# Fitting a minibinder to a putative pre-16S rRNA nuclease

Burying a nonpolar side chain releases ordered water, but burying a charged or polar group is costly unless it finds a new partner. A binder faces both situations on this putative bacterial pre-16S rRNA nuclease, where the site mixes oily side chains, charges and exposed backbone.

Target sequence, possibly one domain of the protein: MARKKKKKAPIDIPLHDLIAGLKPGERLMGLDLGTKTIGVAVSDTGRMIASAAETIQRKKFSLDAERMMVLCKEHNVGGFILGMPLNMDGSEGPRAQATRDFYLSLRDLWRERETDPIPVTFWDERLSTVAVTRTLLDADTSRARRDEVVDKMAASYILQGALDRARLAPDRGTEDNDGQPED

Starting binder, 66 residues with two helices facing the target: NEKYELLIKAFEAIAKDVVERLKRIKDKIKRLGDGIDPKDLELQRATIKSSGELLEILLEEIEKNR

Co-folded model of the target and the binder:
Amino acid sequence: MARKKKKKAPIDIPLHDLIAGLKPGERLMGLDLGTKTIGVAVSDTGRMIASAAETIQRKKFSLDAERMMVLCKEHNVGGFILGMPLNMDGSEGPRAQATRDFYLSLRDLWRERETDPIPVTFWDERLSTVAVTRTLLDADTSRARRDEVVDKMAASYILQGALDRARLAPDRGTEDNDGQPED
Amino acid sequence: NEKYELLIKAFEAIAKDVVERLKRIKDKIKRLGDGIDPKDLELQRATIKSSGELLEILLEEIEKNR
Repeated sequence: MARKKKKKAPIDIPLHDLIAGLKPGERLMGLDLGTKTIGVAVSDTGRMIASAAETIQRKKFSLDAERMMVLCKEHNVGGFILGMPLNMDGSEGPRAQATRDFYLSLRDLWRERETDPIPVTFWDERLSTVAVTRTLLDADTSRARRDEVVDKMAASYILQGALDRARLAPDRGTEDNDGQPED
Repeated sequence: NEKYELLIKAFEAIAKDVVERLKRIKDKIKRLGDGIDPKDLELQRATIKSSGELLEILLEEIEKNR
């Protein structure tokens, strides 16, 4: 009787599994999910360099998801790196739960459309670079252009952190590229 | 522990990121040459421009908190 309660599939996968499952030329997308915005970054095709791509001004989920799907097609995205705003003790607060709920809603939408969901790795935002950028996002000046720049740059820092971690593990000296056919 | 110190640290971190980004782009150009997807270069150009805008935002905030 005691074994029946662990029937949950993992929502996310480890970073190296995310990358290993990508097709040649597929990019990763980094996401910084806020209440009013979604910061969007994309990797290059070699998955070494993050670029800030867009800041989506959130309206409602269906419109936000539609914009994300357009961006995913435009950039040939095969995986998400989604920033996870954990509490300092590693537990999930309301923002972390909202982040999980957002991805689950995307996954449900893809399943409704009979499309394979894009897999995700959640990225711990307690690391210092993201924390510093969040301090800037808390700045008092709410000019739309400045917020747009800040949000998409934050997503790019999240994505770059994941790309850098992937180069270090497994640690066999996986050079920047494996050389030959990658772009 | 002041807001001013956090702003200076953020400025330094973004400046360091720009330097590292330029190194990554240089290394990629050296390895791939004409094989680079032009979209990747355009995204990097735009990202460098956005980094500059972010540094300007930070300088304005630093001046306000001097």

The structures here are computed, so every effect on binding is a prediction and none is a measurement. Each candidate is built on, and compared with, the best design so far, called the parent. Substitutions are always in the binder, and target residues are labelled as such.

## Candidate 1

Do R24F and L54I together compromise binding relative to the parent?

Prediction: Yes, severely. R24, on helix 1, forms a salt bridge with target D164. Phenylalanine lies against target M48 and I49 but cannot pair with the acid. On helix 2, I54 keeps leucine's contact with target M153 and adds V149. The lost charge pair may outweigh these nonpolar gains, though either substitution could be responsible.

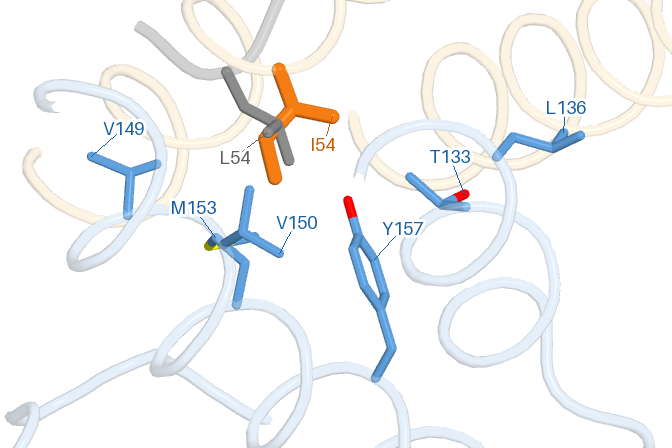
L54I near target V149 and M153, with the old side chain gray, the new one orange and target residues blue. These views use one predicted model apiece and draw its polar contacts as dashes; the discussion ignores those that don't recur across predictions.

## Candidate 2

How would you rate R24Q with E53W as a change to binding?

Prediction: Most likely very harmful. Q24 still touches target I49 but gives up Q160 and the salt bridge to D164. On helix 2, W53 rests against target R145 and V149, where glutamate paired with the arginine's charge. Removing charge pairs on both helices is a plausible cause.

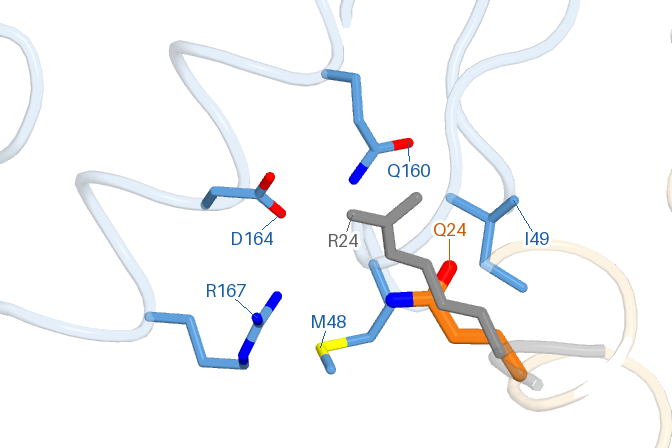
R24Q beside target I49, Q160 and D164.

## Candidate 3

True or false: do K39E and L43V leave binding almost unchanged?

Prediction: False; it deteriorates sharply. Early in helix 2, K39 hydrogen-bonds to the backbone of target E74, while L43 sits against target V42 and H75. E39 finds no lasting partner, and the shorter V43 only grazes target S51. Nearby, binder D37 loses its salt bridge to target R27, suggesting that this whole corner loosens.

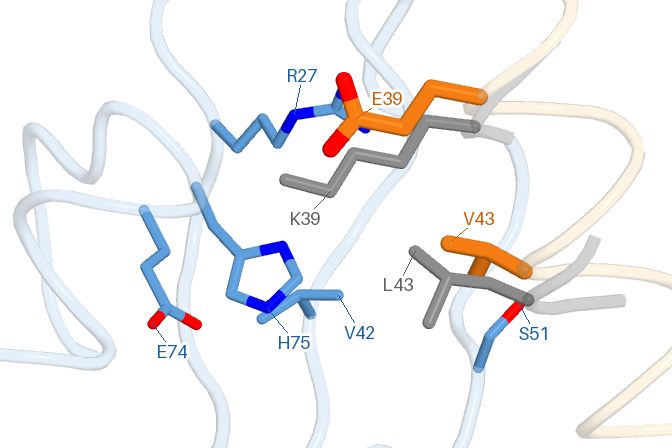
L43V and K39E near target V42, S51, E74 and H75.

## Candidate 4

Does combining A10W and D40Y weaken binding?

Prediction: Yes, greatly. On helix 1, W10 reaches target T129, T133 and Y157, where alanine made little contact. On helix 2, however, Y40 abandons aspartate's salt bridge to target R27 and its hydrogen bonds to T45. Binder R24 and K28 lose their salt bridges too. The added aromatic surface apparently cannot make up for these polar losses.

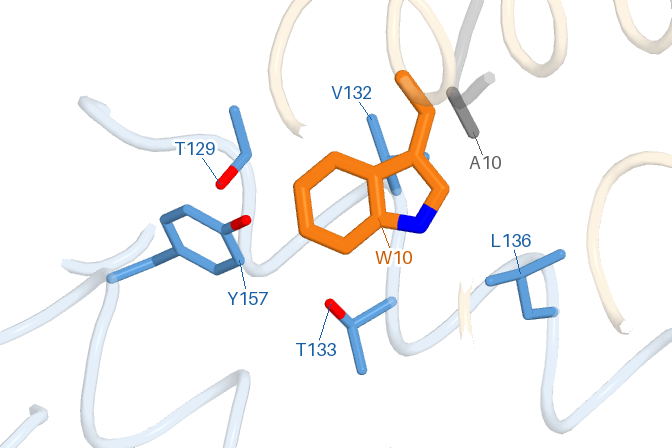
A10W among target T129, T133 and Y157.

## Candidate 5

How does the pair Q44Y and E61A rate for binding?

Prediction: Beneficial, most likely. Q44, on helix 2, hydrogen-bonds to target S51 and the A50 backbone. Tyrosine trades these for a hydrogen bond to target D44 and lies against D44 and I49, so a ring with a polar tip seems suited to this mixed patch. A61 skims target L137 and D140, where glutamate had no stable contact. Either substitution may contribute, and both pass into the new parent.

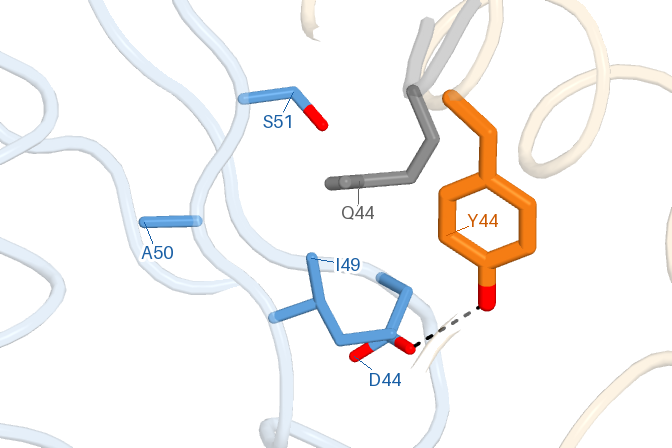
Q44Y beside target D44, I49, A50 and S51.

## Candidate 6

True or false: does S51R make little difference to binding?

Prediction: False; binding becomes much weaker. The binder's S51, on helix 2, hardly reaches target M153. Arginine leans on M153 and hydrogen-bonds to the target A50 backbone, but binder R21 loses its own bonds to that backbone and to target S156, pairing with D164 instead. The long, charged newcomer probably displaces a neighbor that was already well placed.

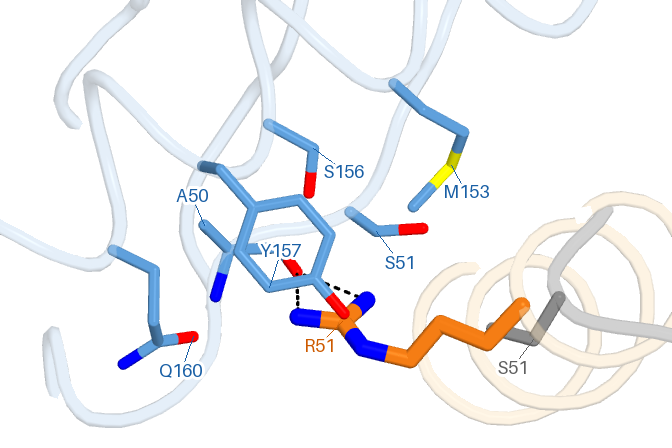
S51R near target A50, M153 and S156.

## Candidate 7

Does D40T compromise binding compared with the parent?

Prediction: Yes, it does. T40 hydrogen-bonds to target R27, but aspartate's salt bridge is gone, as are its bonds to the side chain and backbone of target T45. Threonine does remove a negative charge from beside target D44, yet this lone substitution suggests that the carboxylate's partners are worth more than that relief.

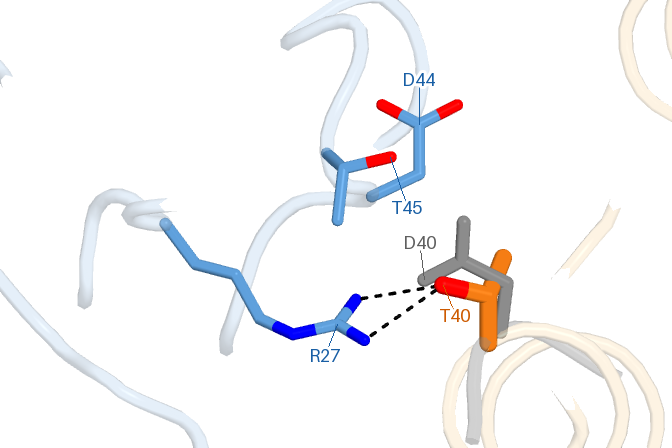
D40T next to target R27, D44 and T45.

## Candidate 8

What is your rating of T47Q with L54F?

Prediction: Probably good for binding. Both lie on helix 2. Q47 exchanges threonine's hydrogen bond to target S51 for one to the A52 backbone. Where leucine met only target M153, F54 also reaches T133 and V150, and probably fills this largely nonpolar hollow better. The gain belongs to the pair, and both are carried forward.

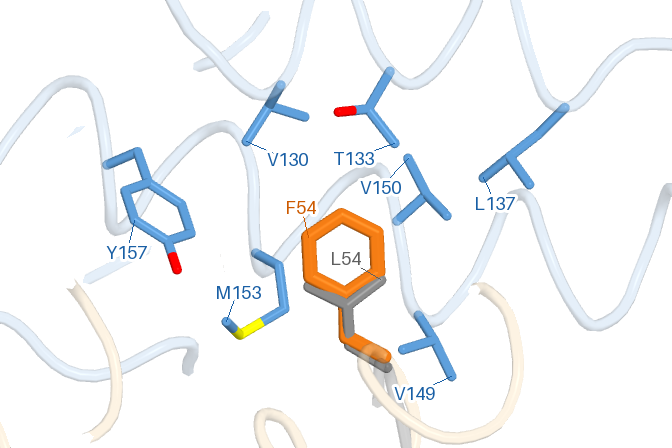
L54F among target T133, V150 and M153.

## Candidate 9

True or false: is binding about the same after R21W?

Prediction: False; it improves. R21, on helix 1, touches target I49 and Q160 and hydrogen-bonds to S156 and the A50 backbone. Tryptophan keeps the backbone bond, adds one to target Q160, and settles against S156, Y157 and Q160. Its indole offers a broad face together with an NH donor, which likely suits a partly polar surface. W21 joins the parent.

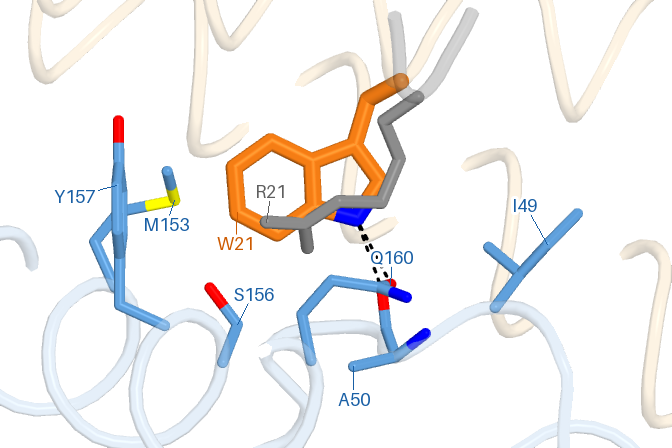
R21W beside target A50, S156, Y157 and Q160.

## Candidate 10

Do L6G and Q47P come at a cost to binding?

Prediction: Yes, a large one. On helix 1, G6 gives up most of leucine's contact with target L136. P47 stays against target S51 but lacks glutamine's hydrogen bonds to S156 and the A52 backbone, and binder W21 loses its bond to target A50. Glycine and proline also tend to destabilize helices, which may add to the damage.

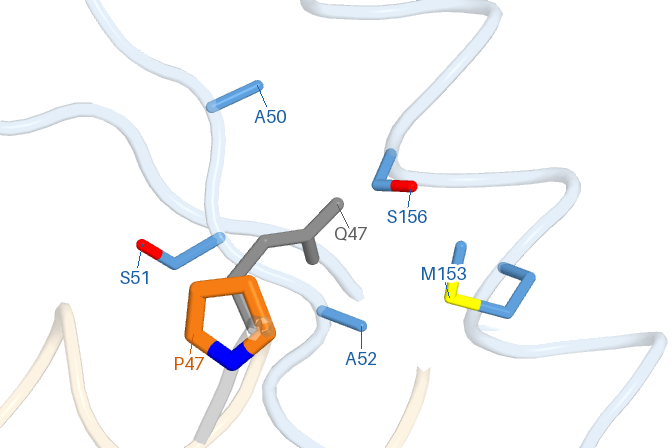
Q47P near target S51, A52 and S156.

## Candidate 11

How would you rate the reversions Q47T and F54L?

Prediction: Strongly harmful to binding, most likely. T47 hydrogen-bonds to target S51 and the A52 backbone but no longer to S156. L54 retains target M153 while losing the ring's contacts with V130, T133 and V150. This agrees with candidate 8: the larger pair seems to fit better, now with W21 present as well.

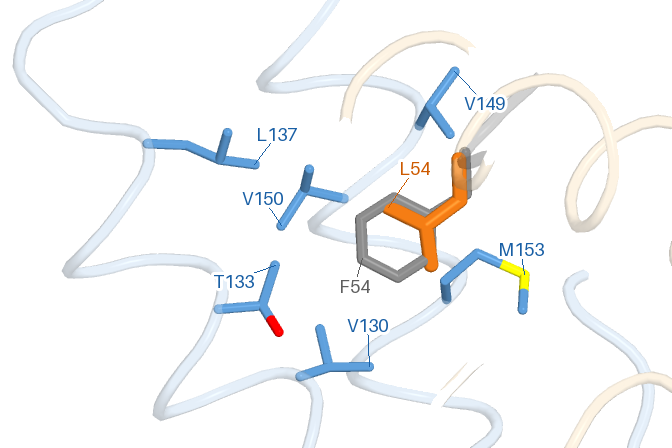
F54L facing target V130, T133, V150 and M153.

## Candidate 12

True or false: do K28M and A61G change binding very little?

Prediction: True. On helix 1, M28 gives up lysine's salt bridge to target D44, keeps I49 and adds M48, so nonpolar contact may offset the lost charge pair. Position 61 only brushes target L137, whether it holds alanine or glycine. With no clear gain, the parent keeps K28 and A61.

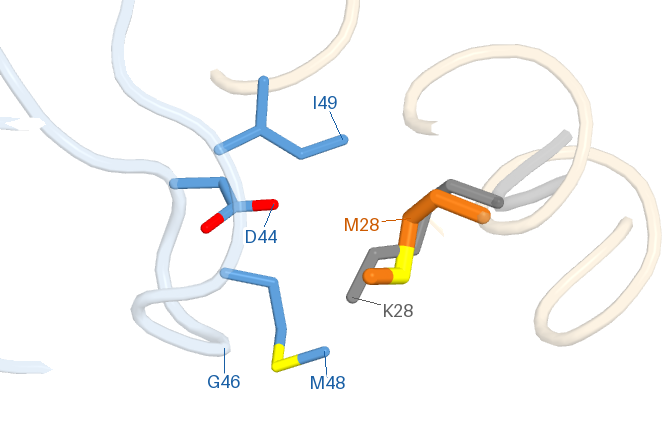
K28M beside target D44, M48 and I49.

## Candidate 13

Is binding compromised by A13F with I14Y?

Prediction: Yes, badly. On helix 1, F13 firms up a slight contact with target T129. Y14 keeps isoleucine's contacts with target T129 and Y157 and adds hydrogen bonds to T133 and the T129 backbone. However, binder D17 loses its bond to target Y157, and W21 its bond to target A50. The adjacent rings may shift the helix, although the contacts do not fully explain so large a drop.

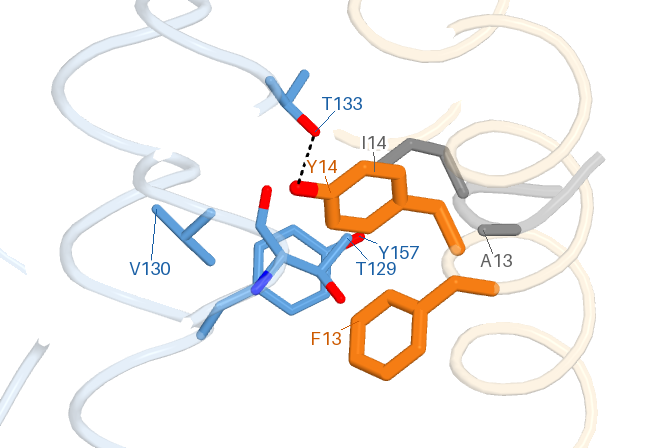
I14Y and A13F near target T129, T133 and Y157.

## Candidate 14

How do K23E and R24V rate as a modification to binding?

Prediction: Harmful, most likely. Position 23 has no persistent target contact with either charge. V24 still touches target I49 and avoids arginine's proximity to positive R167, but loses the salt bridge to D164. Binder W21 also loses its hydrogen bonds. Every replacement of R24 so far accompanies a decline, which points to the salt bridge, though none is tested alone.

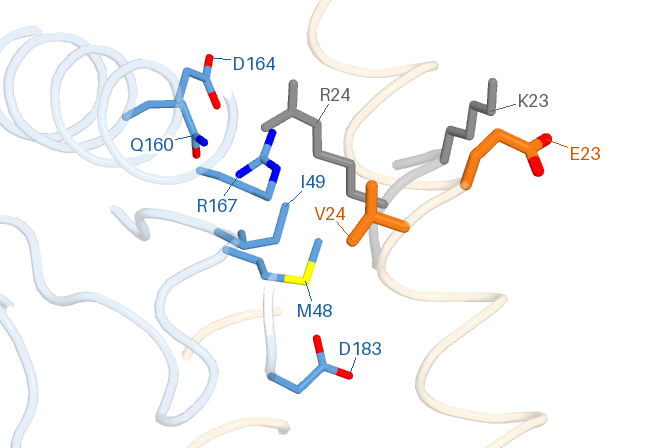
R24V and K23E, shown with target I49, D164 and R167.

## Candidate 15

True or false: do W21M and D40R have little effect on binding?

Prediction: False; binding falls steeply. M21 holds none of tryptophan's contacts with target A50, S156, Y157 and Q160. R40 pairs with target D183 but brings a positive charge up to R27 and drops the hydrogen bonds to T45. Binder D37 also loses target R27. Candidates 7 and 9 suggest that both substitutions contribute.

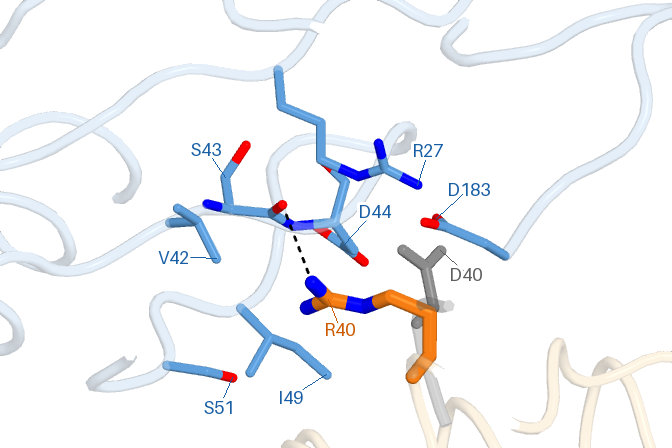
D40R near target R27, D44 and D183.

## Candidate 16

Do L6E and Q47T compromise binding relative to the parent?

Prediction: Yes, they weaken it. E6 still meets target L136, but places a charge beside a nonpolar side chain. T47 hydrogen-bonds to target S51 in place of glutamine's bonds to A52 and S156. The decline is milder than in candidate 11, hinting that F54 matters in its own right, though L6E clouds the comparison.

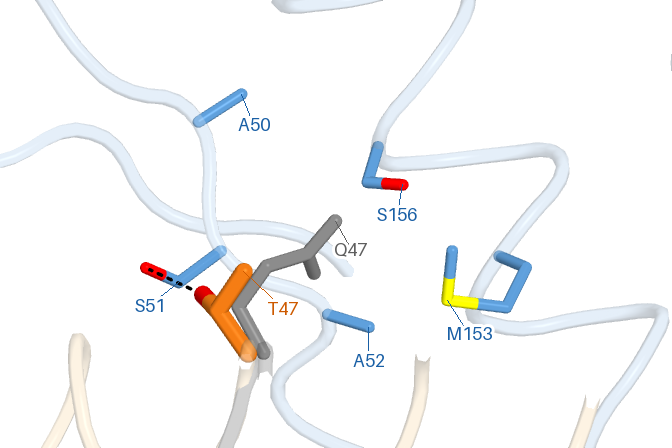
Q47T beside target S51, A52 and S156.

## What this target wants

The best design overall is candidate 9, which carries R21W, Q44Y, T47Q, L54F and E61A. Its interface is modelled with confidence, and it is predicted to bind far better than the starting design.

Final binder: NEKYELLIKAFEAIAKDVVEWLKRIKDKIKRLGDGIDPKDLELYRAQIKSSGEFLEILLEAIEKNR

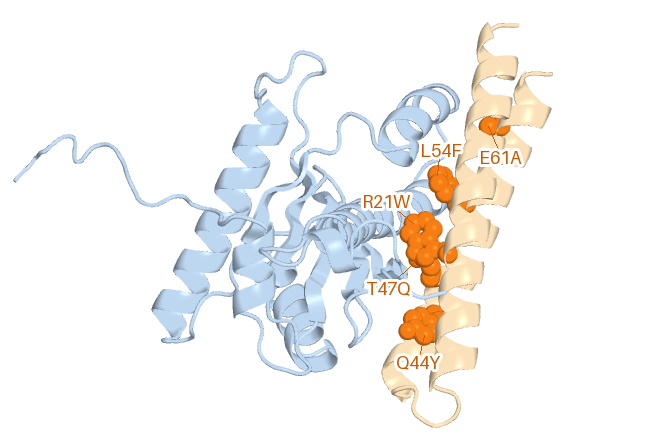
The final complex, with the target pale blue, the binder pale orange and side chains that differ from the start as orange spheres.

The predictions favor aromatic side chains at particular places: tryptophan at 21 against target S156, Y157 and Q160, tyrosine at 44 by target D44 and I49, and phenylalanine at 54 among target V130, T133, V150 and M153. At 47 they favor glutamine, which reaches target S156 and the A52 backbone. Of these gains, only W21 is shown in isolation.

They also favor keeping an acid at 40 for target R27 and T45 and, less directly, arginine at 24 for target D164. Binder L6, I14 and L43 supply nonpolar contacts that appear worth preserving, while 28 and 61 seem more tolerant.

The predictions argue against arginine at 51, adjacent rings at 13 and 14, and helix-breaking residues at 6 and 47. Extra contact appears to help most when the polar network around binder positions 21, 24 and 40 survives it.